# Changing a minibinder against an Actinomycetes pyridoxamine 5'-phosphate oxidase N-terminal domain-containing protein

Target: MDTEKLIAEGRAIIDRNCFMTLGTANADGEPWASPVYYVADGYGTFYWISSPEATQVRNIAARPQVGIVVFNSQQVPGSDEAVYMSATACELTGDELDRGLEIYLGKAPFSRGPEAFRPPGRYRAYRATVTGHFMLCPQASSEPCPEHGRVSDHRMAVSL

Starting binder: SLSEQIEELEEKLDRLEEELEEVEANDDGSEENREEKESLGEKIIWVLQMIALLMVRKREQEQQ

The predicted pose of the binder on its target:
């Protein structure tokens, strides 16, 4: 297995996509999936925007642990190009909001300025800090994987 | 064209934001009001994200 090639592929997936699927859960563990337009800062920090009324926002406030997947839904079948992440998420306020908006609005060109993303504006900004990156093992098949001895699809931790 | 799609979404965004302002101005604290605000907020965020996506695609086309 060429670990550096896998790392480069994971980075390329994050660099080339603009939507991620964010998995959140409420206090009772009921799941919710939200597609969000993200801007990454490196590969360990992800920003997006939402509104305080959204379900994902209530879920993050109650339970900050989130799951994330980034993949190209237009790719050909049999291409297993995705990055899976575990993360903790929070709403940004104060200085962290100023920095997050500088990064986010620098790449996501909205017609709304930064004041729309703090009170009394209607939008808010969020950050996920990645706690683990994972990719499908490239050797996953009907044969035992030489690296992990598994015959089915499995994810392996990577350092992006 | 991407420019026309962006304009249509910006107009939709303006209308949704105005609608949400009206719902907020009439807030009676009810569950129905909360649900309406949530629904409009989610529509607004989705449209805003689509505008961003189309603007990036437009910039990429202009660079070719």
């Amino acid at each position: 297995m060429d670990t550096e090639k896998l790392i480069a592929e994971g980075r390329a997936i994050i660099d080339r996509n603009c939507f991620m699927t964010l998995g959140t859960a409420n206090a009772d563990g009921e799941p919710w999936a939200s597609p969000v337009y993200y801007v990454a800062d490196g590969y360990g920090t992800f920003y997006w925007i939402s509104s305080p009324e959204a379900t994902q926002v209530r879920n993050i406030a109650a339970r900050p642990q989130v799951g994330i997947v980034v993949f190209n839904s237009q790719q050909v079948p049999g291409s297993d190009e995705a990055v899976y992440m575990s993360a903790t998420a929070c709403e940004l306020t104060g200085d962290e909001l100023d920095r997050g908006l500088e990064i986010y609005l620098g790449k996501a060109p909205f017609s709304r300025g930064p004041e729309a993303f703090r009170p009394p504006g209607r939008y808010r900004a969020y950050r996920a800090t990645v706690t683990g990156h994972f990719m499908l093992c490239p050797q996953a098949s009907s044969e035992p994987c030489p690296e992990h001895g598994r015959v089915s699809d499995h994810r392996m931790a990577v350092s992006l | 064209s991407l420019s026309e799609q962006i304009e249509e979404l910006e107009e939709k965004l303006d209308r949704l934001e105005e609608e949400l302002e009206e719902v907020e101005a009439n807030d009676d604290g009810s569950e129905e009001n909360r649900e309406e605000k949530e629904s409009l907020g989610e529509k607004i965020i989705w449209v805003l994200q689509m505008i961003a996506l189309l603007m990036v695609r437009k910039r990429e086309q202009e660079q070719q």

Every structure here is computed rather than measured, as is every gain, loss or lack of change.

## 1. E38→D

Q: E38, on the binder's second helix, hydrogen-bonds to target T55 and forms a salt bridge with target R58. What does E38→D do?

A: It is predicted to be neutral, and the starting design remains the incumbent. The shorter acid still reaches R58 but loses the bond to T55, which seems dispensable here.

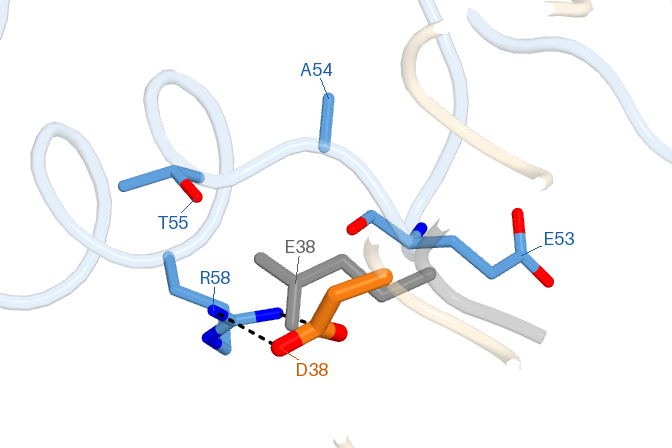
E38→D beside target T55 and R58, with the old side chain gray, the new one orange and target residues blue. The close-ups each come from a single predicted structure, whose polar contacts are dashed; some don't hold up in repeat predictions, and the text doesn't count them.

## 2. E21→Y and I44→D

Q: Binder E21, on the first helix, pairs with target R122, while I44, on the second, rests against target Y123. How do E21→Y and I44→D fare?

A: Predicted affinity holds steady, and the incumbent stays. Y21 lies against R122, and D44 touches Y123 and hydrogen-bonds to it. The new contacts may offset the lost salt bridge.

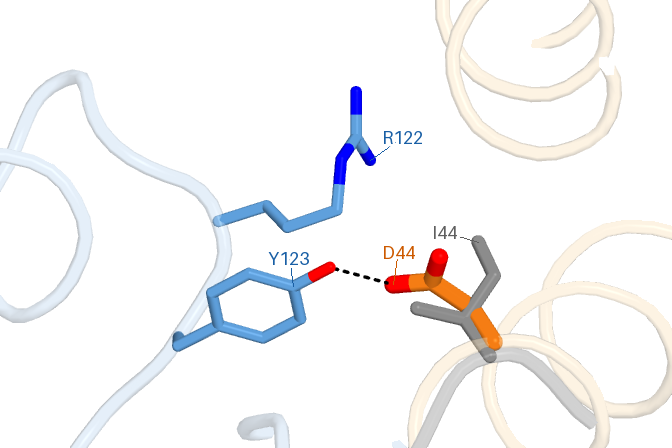
I44→D near target R122 and Y123.

## 3. E17→L and Q49→K

Q: Binder E17 pairs with target R112, touches R122 and hydrogen-bonds to Y123. Binder Q49 lies against target F19, V36 and Y37 and bonds to the backbone of P35 and Y37. What follows from E17→L with Q49→K?

A: The variant is predicted to bind far worse, and no reliable bound structure emerges. Leucine cannot make E17's polar bonds, and lysine brings a charge to a largely nonpolar patch. Either could be responsible.

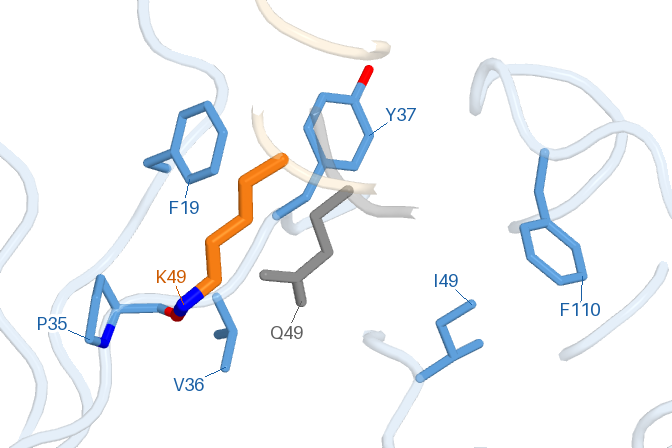
Q49→K among target F19, P35, V36 and Y37.

## 4. E38→R and Q49→K

Q: Binder E38 engages target T55 and R58, and Q49 the target strands around F19 and Y37. What about E38→R with Q49→K?

A: Predicted affinity falls sharply, and the binder cannot be placed with confidence. R38 could be repelled by target R58. Lysine at 49, shared with the previous variant, is also suspect, though it is not tested alone.

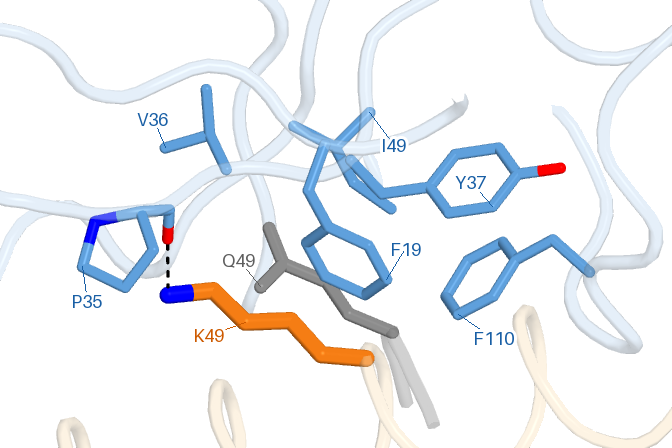
Q49→K with target F19, V36 and Y37.

## 5. R34→A and L48→M

Q: Binder R34 sits near the like-charged target R58, and L48 nestles against target I49, F110 and Y123. Do R34→A and L48→M make a difference?

A: Together they are predicted to be neutral and are not kept. A34 makes no lasting contact, while M48 keeps leucine's partners. The site apparently accepts another flexible hydrophobic side chain.

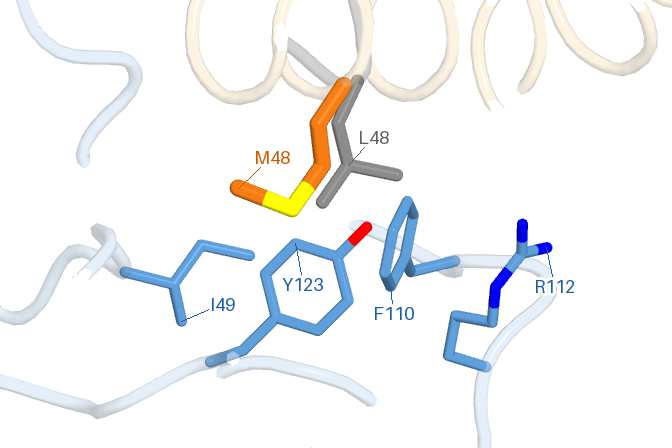
L48→M amid target I49, F110 and Y123.

## 6. E10→S

Q: On the binder's first helix, E10 hydrogen-bonds to target S111 and pairs with target R112. What is the effect of E10→S?

A: The variant is predicted to bind about as well as the incumbent, which stays. Serine holds neither contact. Binder D14 and E17 also pair with R112, which may make E10 redundant.

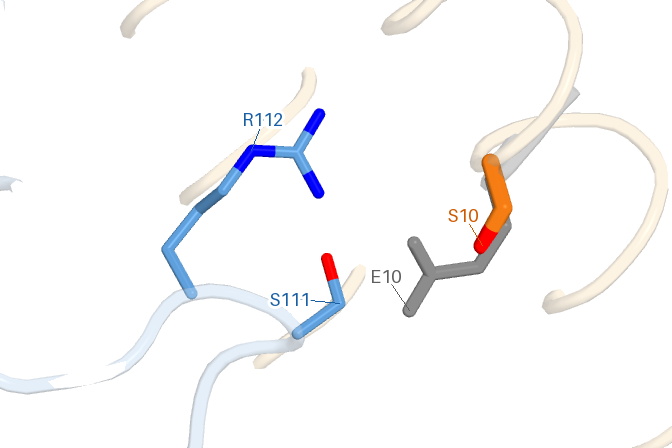
E10→S next to target S111 and R112.

## 7. E17→R

Q: Binder E17 sits among target R112, R122 and Y123, with a salt bridge to the first and a hydrogen bond to the last. How does E17→R fare?

A: It is predicted to be strongly deleterious, leaving no dependable binding arrangement. The likely cause is that it removes the acid suited to these target arginines and puts a positive charge between them.

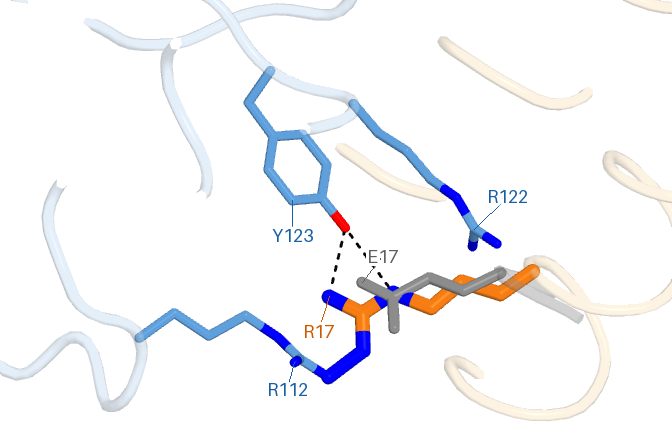
E17→R among target R112, R122 and Y123.

## 8. L48→N and Q49→M

Q: Binder L48 contacts target I49, F110 and Y123, and binder Q49 bonds to the target backbone at P35 and Y37. What happens with L48→N and Q49→M?

A: This variant is a poorer predicted binder. N48 touches F110 and bonds to Y123 but leaves target I49. M49 lies against target F19, P35 and V36 without the backbone bonds, and several contacts elsewhere disappear. Lost hydrophobic packing at 48 or lost hydrogen bonding at 49 could explain the decline.

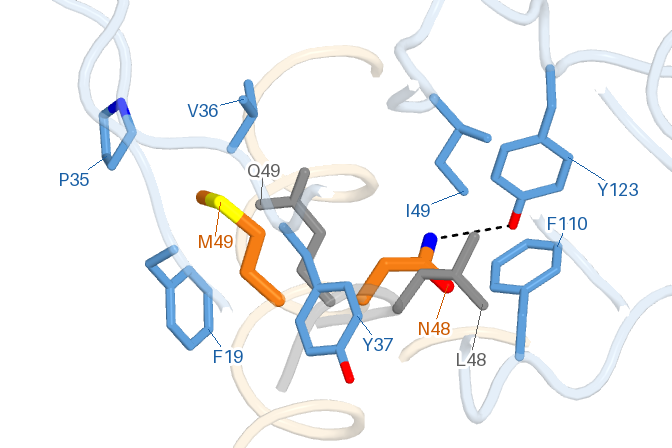
L48→N and Q49→M with target P35, Y37, F110 and Y123.

## 9. A52→L

Q: The binder's small A52 lies against target Y37 and F110. What does A52→L bring?

A: Predicted affinity is essentially unchanged, so alanine stays. Leucine keeps F110 and trades Y37 for target Y104 and A108. There seems to be room for a larger side chain, but little reward.

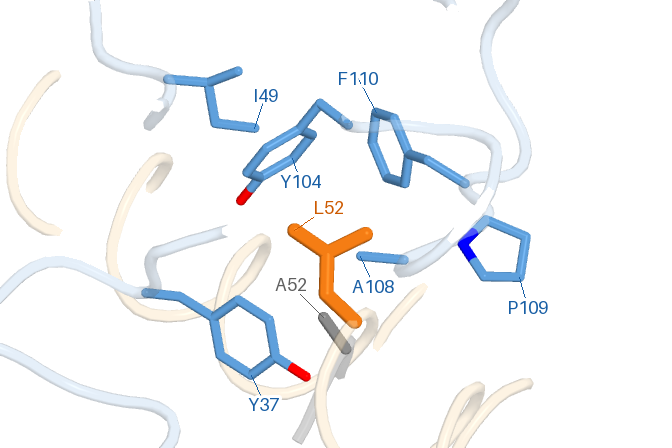
A52→L near target Y37, Y104, A108 and F110.

## 10. D14→E and E38→N

Q: Binder D14 pairs with target R112, and binder E38 with target R58, while also bonding to T55. What comes of D14→E with E38→N?

A: The pair is predicted to be neutral, and the incumbent stands. E14 only grazes R112, while N38 hydrogen-bonds to T55 and the backbone of target E53. Neither salt bridge appears essential.

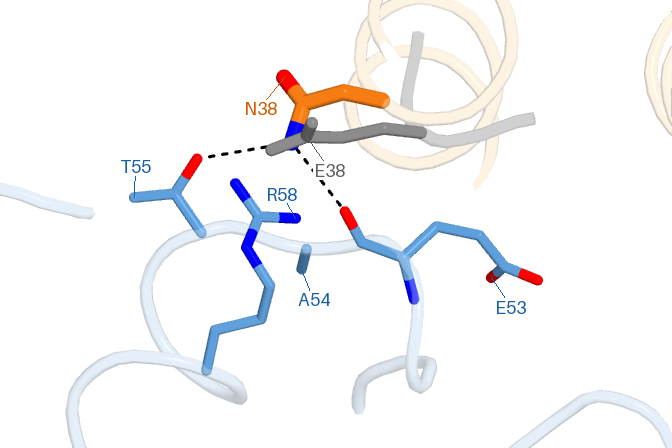
E38→N beside target E53, T55 and R58.

## 11. E42→R

Q: E42, on the binder's second helix, rests on target A54 and hydrogen-bonds to the backbone of target T55. How does E42→R turn out?

A: Predicted affinity falls. Arginine finds no stable partner, and contacts with target P35, V36 and R122 lapse elsewhere. Glutamate can accept a hydrogen bond from a backbone amide and arginine's side chain cannot, which may be what unsettles the interface.

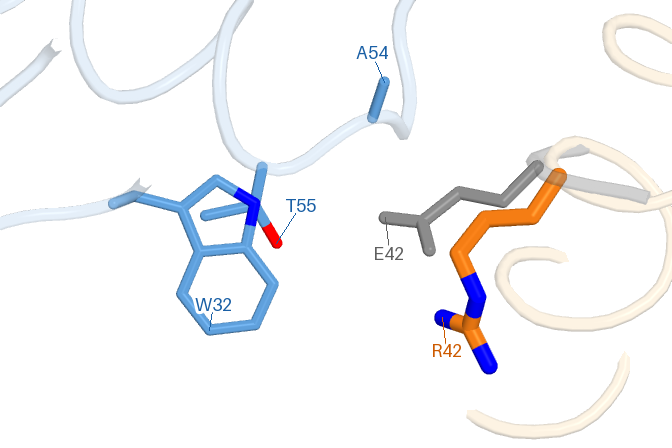
E42→R near target A54 and T55.

## 12. E17→R and L53→Y

Q: Binder E17 engages target R112, R122 and Y123, and binder L53 leans on target F19. What do E17→R and L53→Y do together?

A: The result is a much poorer predicted binder, with no trustworthy placement on the target. E17→R does this by itself, so the variant shows only that tyrosine at 53 does not rescue it.

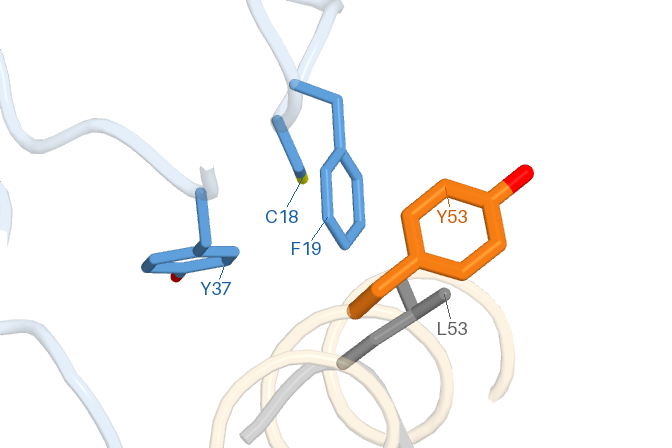
L53→Y by target C18, F19 and Y37.

## 13. Q49→E

Q: Binder Q49 touches target F19, V36 and Y37 and bonds to the backbone of P35 and Y37. What is the effect of Q49→E?

A: It is predicted to be beneficial, and this variant becomes the incumbent. E49 keeps F19, Y37 and the Y37 backbone bond, but releases P35 and V36. Elsewhere, binder I51 meets target F110 and binder L53 meets target C18, while the links from binder E21 to R122 and W46 to P35 lapse. A carboxylate may accept the backbone bond more strongly, though the contacts alone do not explain the gain.

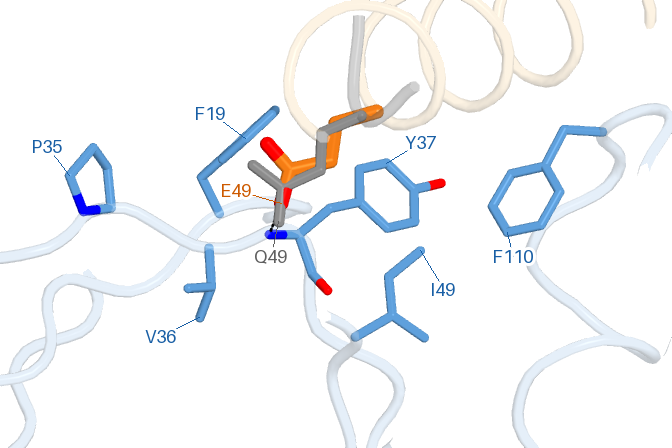
Q49→E among target F19, P35, V36 and Y37.

## 14. E38→Q and I44→A

Q: In the incumbent, E38 lies against target E53, bonds to T55 and pairs with R58, while I44 touches target Y123. How do E38→Q and I44→A fare?

A: Predicted affinity rises, and both changes pass into the new incumbent. Q38 keeps E53 and T55 without the salt bridge, A44 still touches Y123, and binder E42 gains contact with target A54. Removing a negative charge beside target E53 might help, as might less bulk beside Y123, but the effects are not separated.

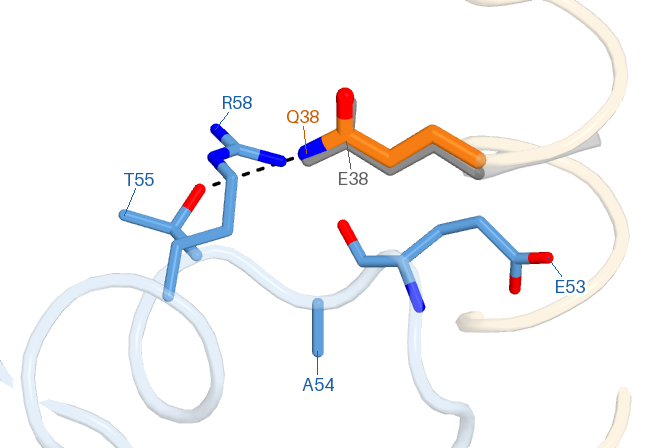
E38→Q alongside target E53, T55 and R58.

## 15. I45→W

Q: Midway along the binder's second helix, I45 fits against target I49, S50, S51 and Y123. What does I45→W do?

A: The change is predicted to be highly deleterious. Tryptophan keeps only S50 and adds target V36, while binder Q38 and E42 lose their contacts with target E53, A54 and T55. The large ring probably cannot fit isoleucine's niche and displaces this stretch of helix.

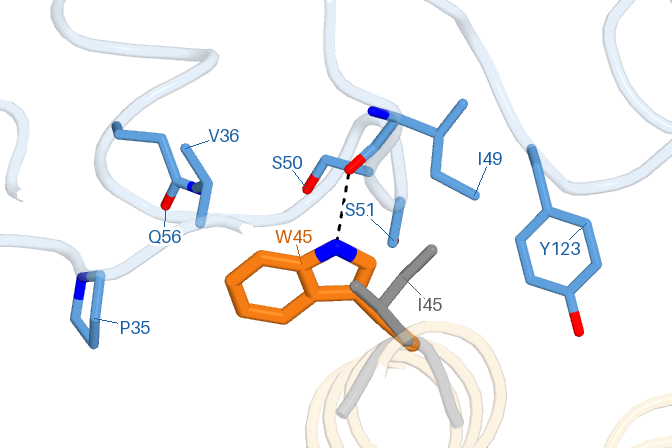
I45→W with target V36, I49, S50, S51 and Y123.

## 16. W46→F and L53→I

Q: The incumbent's W46 has no persistent target contact, and its L53 touches target C18. What happens with W46→F and L53→I?

A: Predicted binding is much the same, and neither change is kept. F46 also stays clear of the target, while I53 reaches target F19 and Y37 as well as C18. Broader contact need not mean higher predicted affinity.

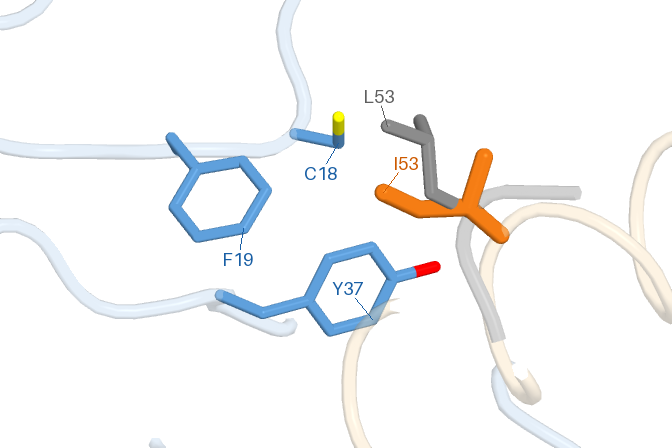
L53→I beside target C18, F19 and Y37.

## 17. E21→D and M55→K

Q: Binder E21 now only brushes target R122, and M55, late in the second helix, rests on target P109. What comes of E21→D with M55→K?

A: The variant is a better predicted binder and takes over as the incumbent. D21 forms a salt bridge with R122, and K55 keeps P109 while hydrogen-bonding to target S111. Binder L48 gains contact with target R112 as E10 loses its pairing with it. Either new polar bond could contribute, since lysine offers a nonpolar stem with a bonding tip and aspartate may be better placed for R122.

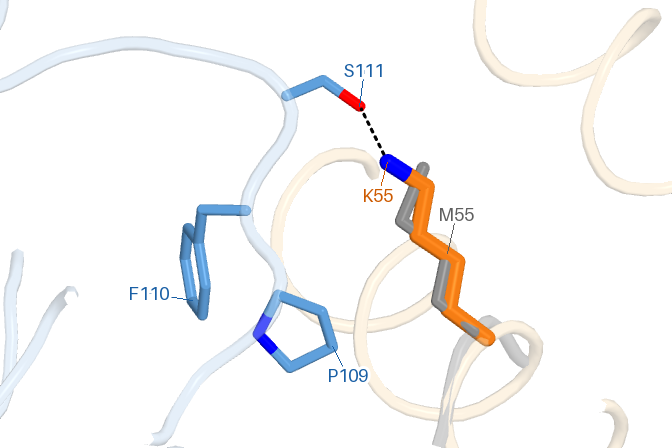
M55→K by target P109, F110 and S111.

## 18. A44→R and L48→H

Q: Binder A44 touches target Y123, and binder L48 lies against target F110, R112 and Y123. How do A44→R and L48→H turn out?

A: The variant is predicted to bind much worse. R44 touches and hydrogen-bonds to Y123 and to R122, the latter through its backbone, but H48 retains only F110, and binder Q38 loses target T55. Poorer hydrophobic packing at 48 would fit the asparagine variant, though added positive charge beside R122 could also be to blame.

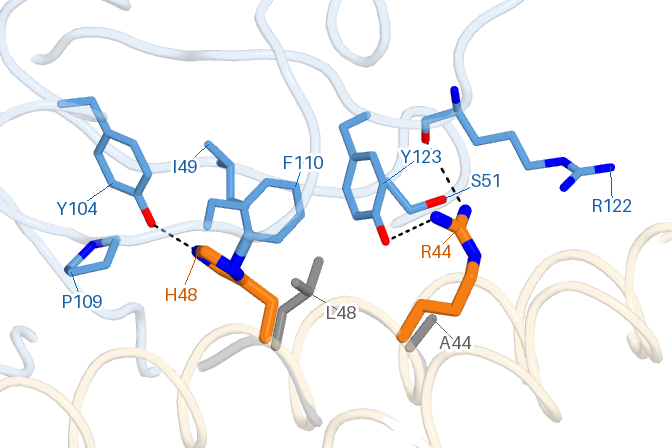
A44→R and L48→H near target F110, R122 and Y123.

## 19. Q38→E and L48→M

Q: Binder Q38 contacts target E53 and T55, and binder L48 contacts target F110, R112 and Y123. What is the effect of Q38→E with L48→M?

A: The pair is predicted to be neutral, so the incumbent stays. E38 regains the salt bridge to target R58 and M48 keeps leucine's partners, while binder K55 loses its bond to target S111. This hints that the earlier gain owed more to I44→A than to E38→Q, although neither is tested alone.

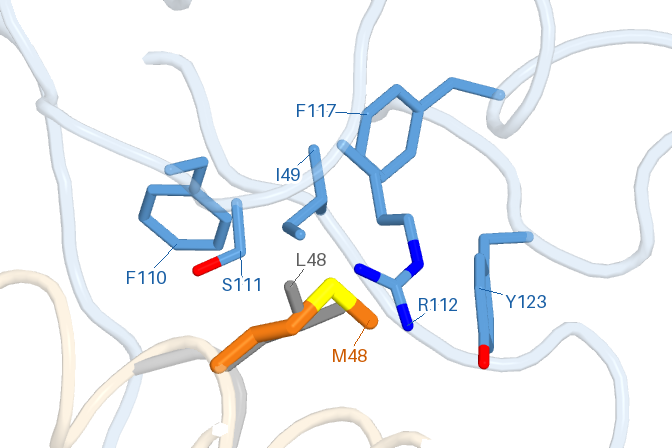
L48→M amid target F110, R112 and Y123.

## The resulting design

The best design is variant 17, which carries E21→D, E38→Q, I44→A, Q49→E and M55→K. It is predicted to bind far better than the starting design, with a confidently modelled interface.

Final binder: SLSEQIEELEEKLDRLEEELDEVEANDDGSEENREEKQSLGEKAIWVLEMIALLKVRKREQEQQ

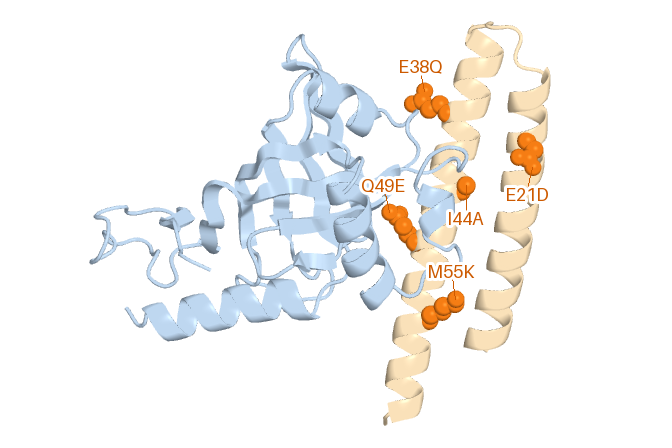
The whole final complex, with the target pale blue, the binder pale orange and side chains that differ from the start as orange spheres.

## What this target wants from a binder

On the binder's first helix, the predictions favor acids facing target R112 and R122. E17 has the clearest support, with D14, D21 and E24 alongside it, while E10 is replaceable.

On the second helix, they favor a compact hydrophobic core: isoleucine at 45 against target I49, S50, S51 and Y123, and leucine or methionine at 48 against target F110 and Y123. Glutamate is preferred at 49, where it bonds to the backbone of target Y37, and is worth keeping at 42, beside target A54. Alanine at 44 and lysine at 55 belong to improved pairs, while position 38 tolerates acids and amides, and 52 takes alanine or leucine.

The predictions argue against arginine at binder positions 17 and 42 and tryptophan at 45. Lysine at 49, arginine at 38 or 44, and polar residues at 48 also warrant caution, although each appears only together with another change.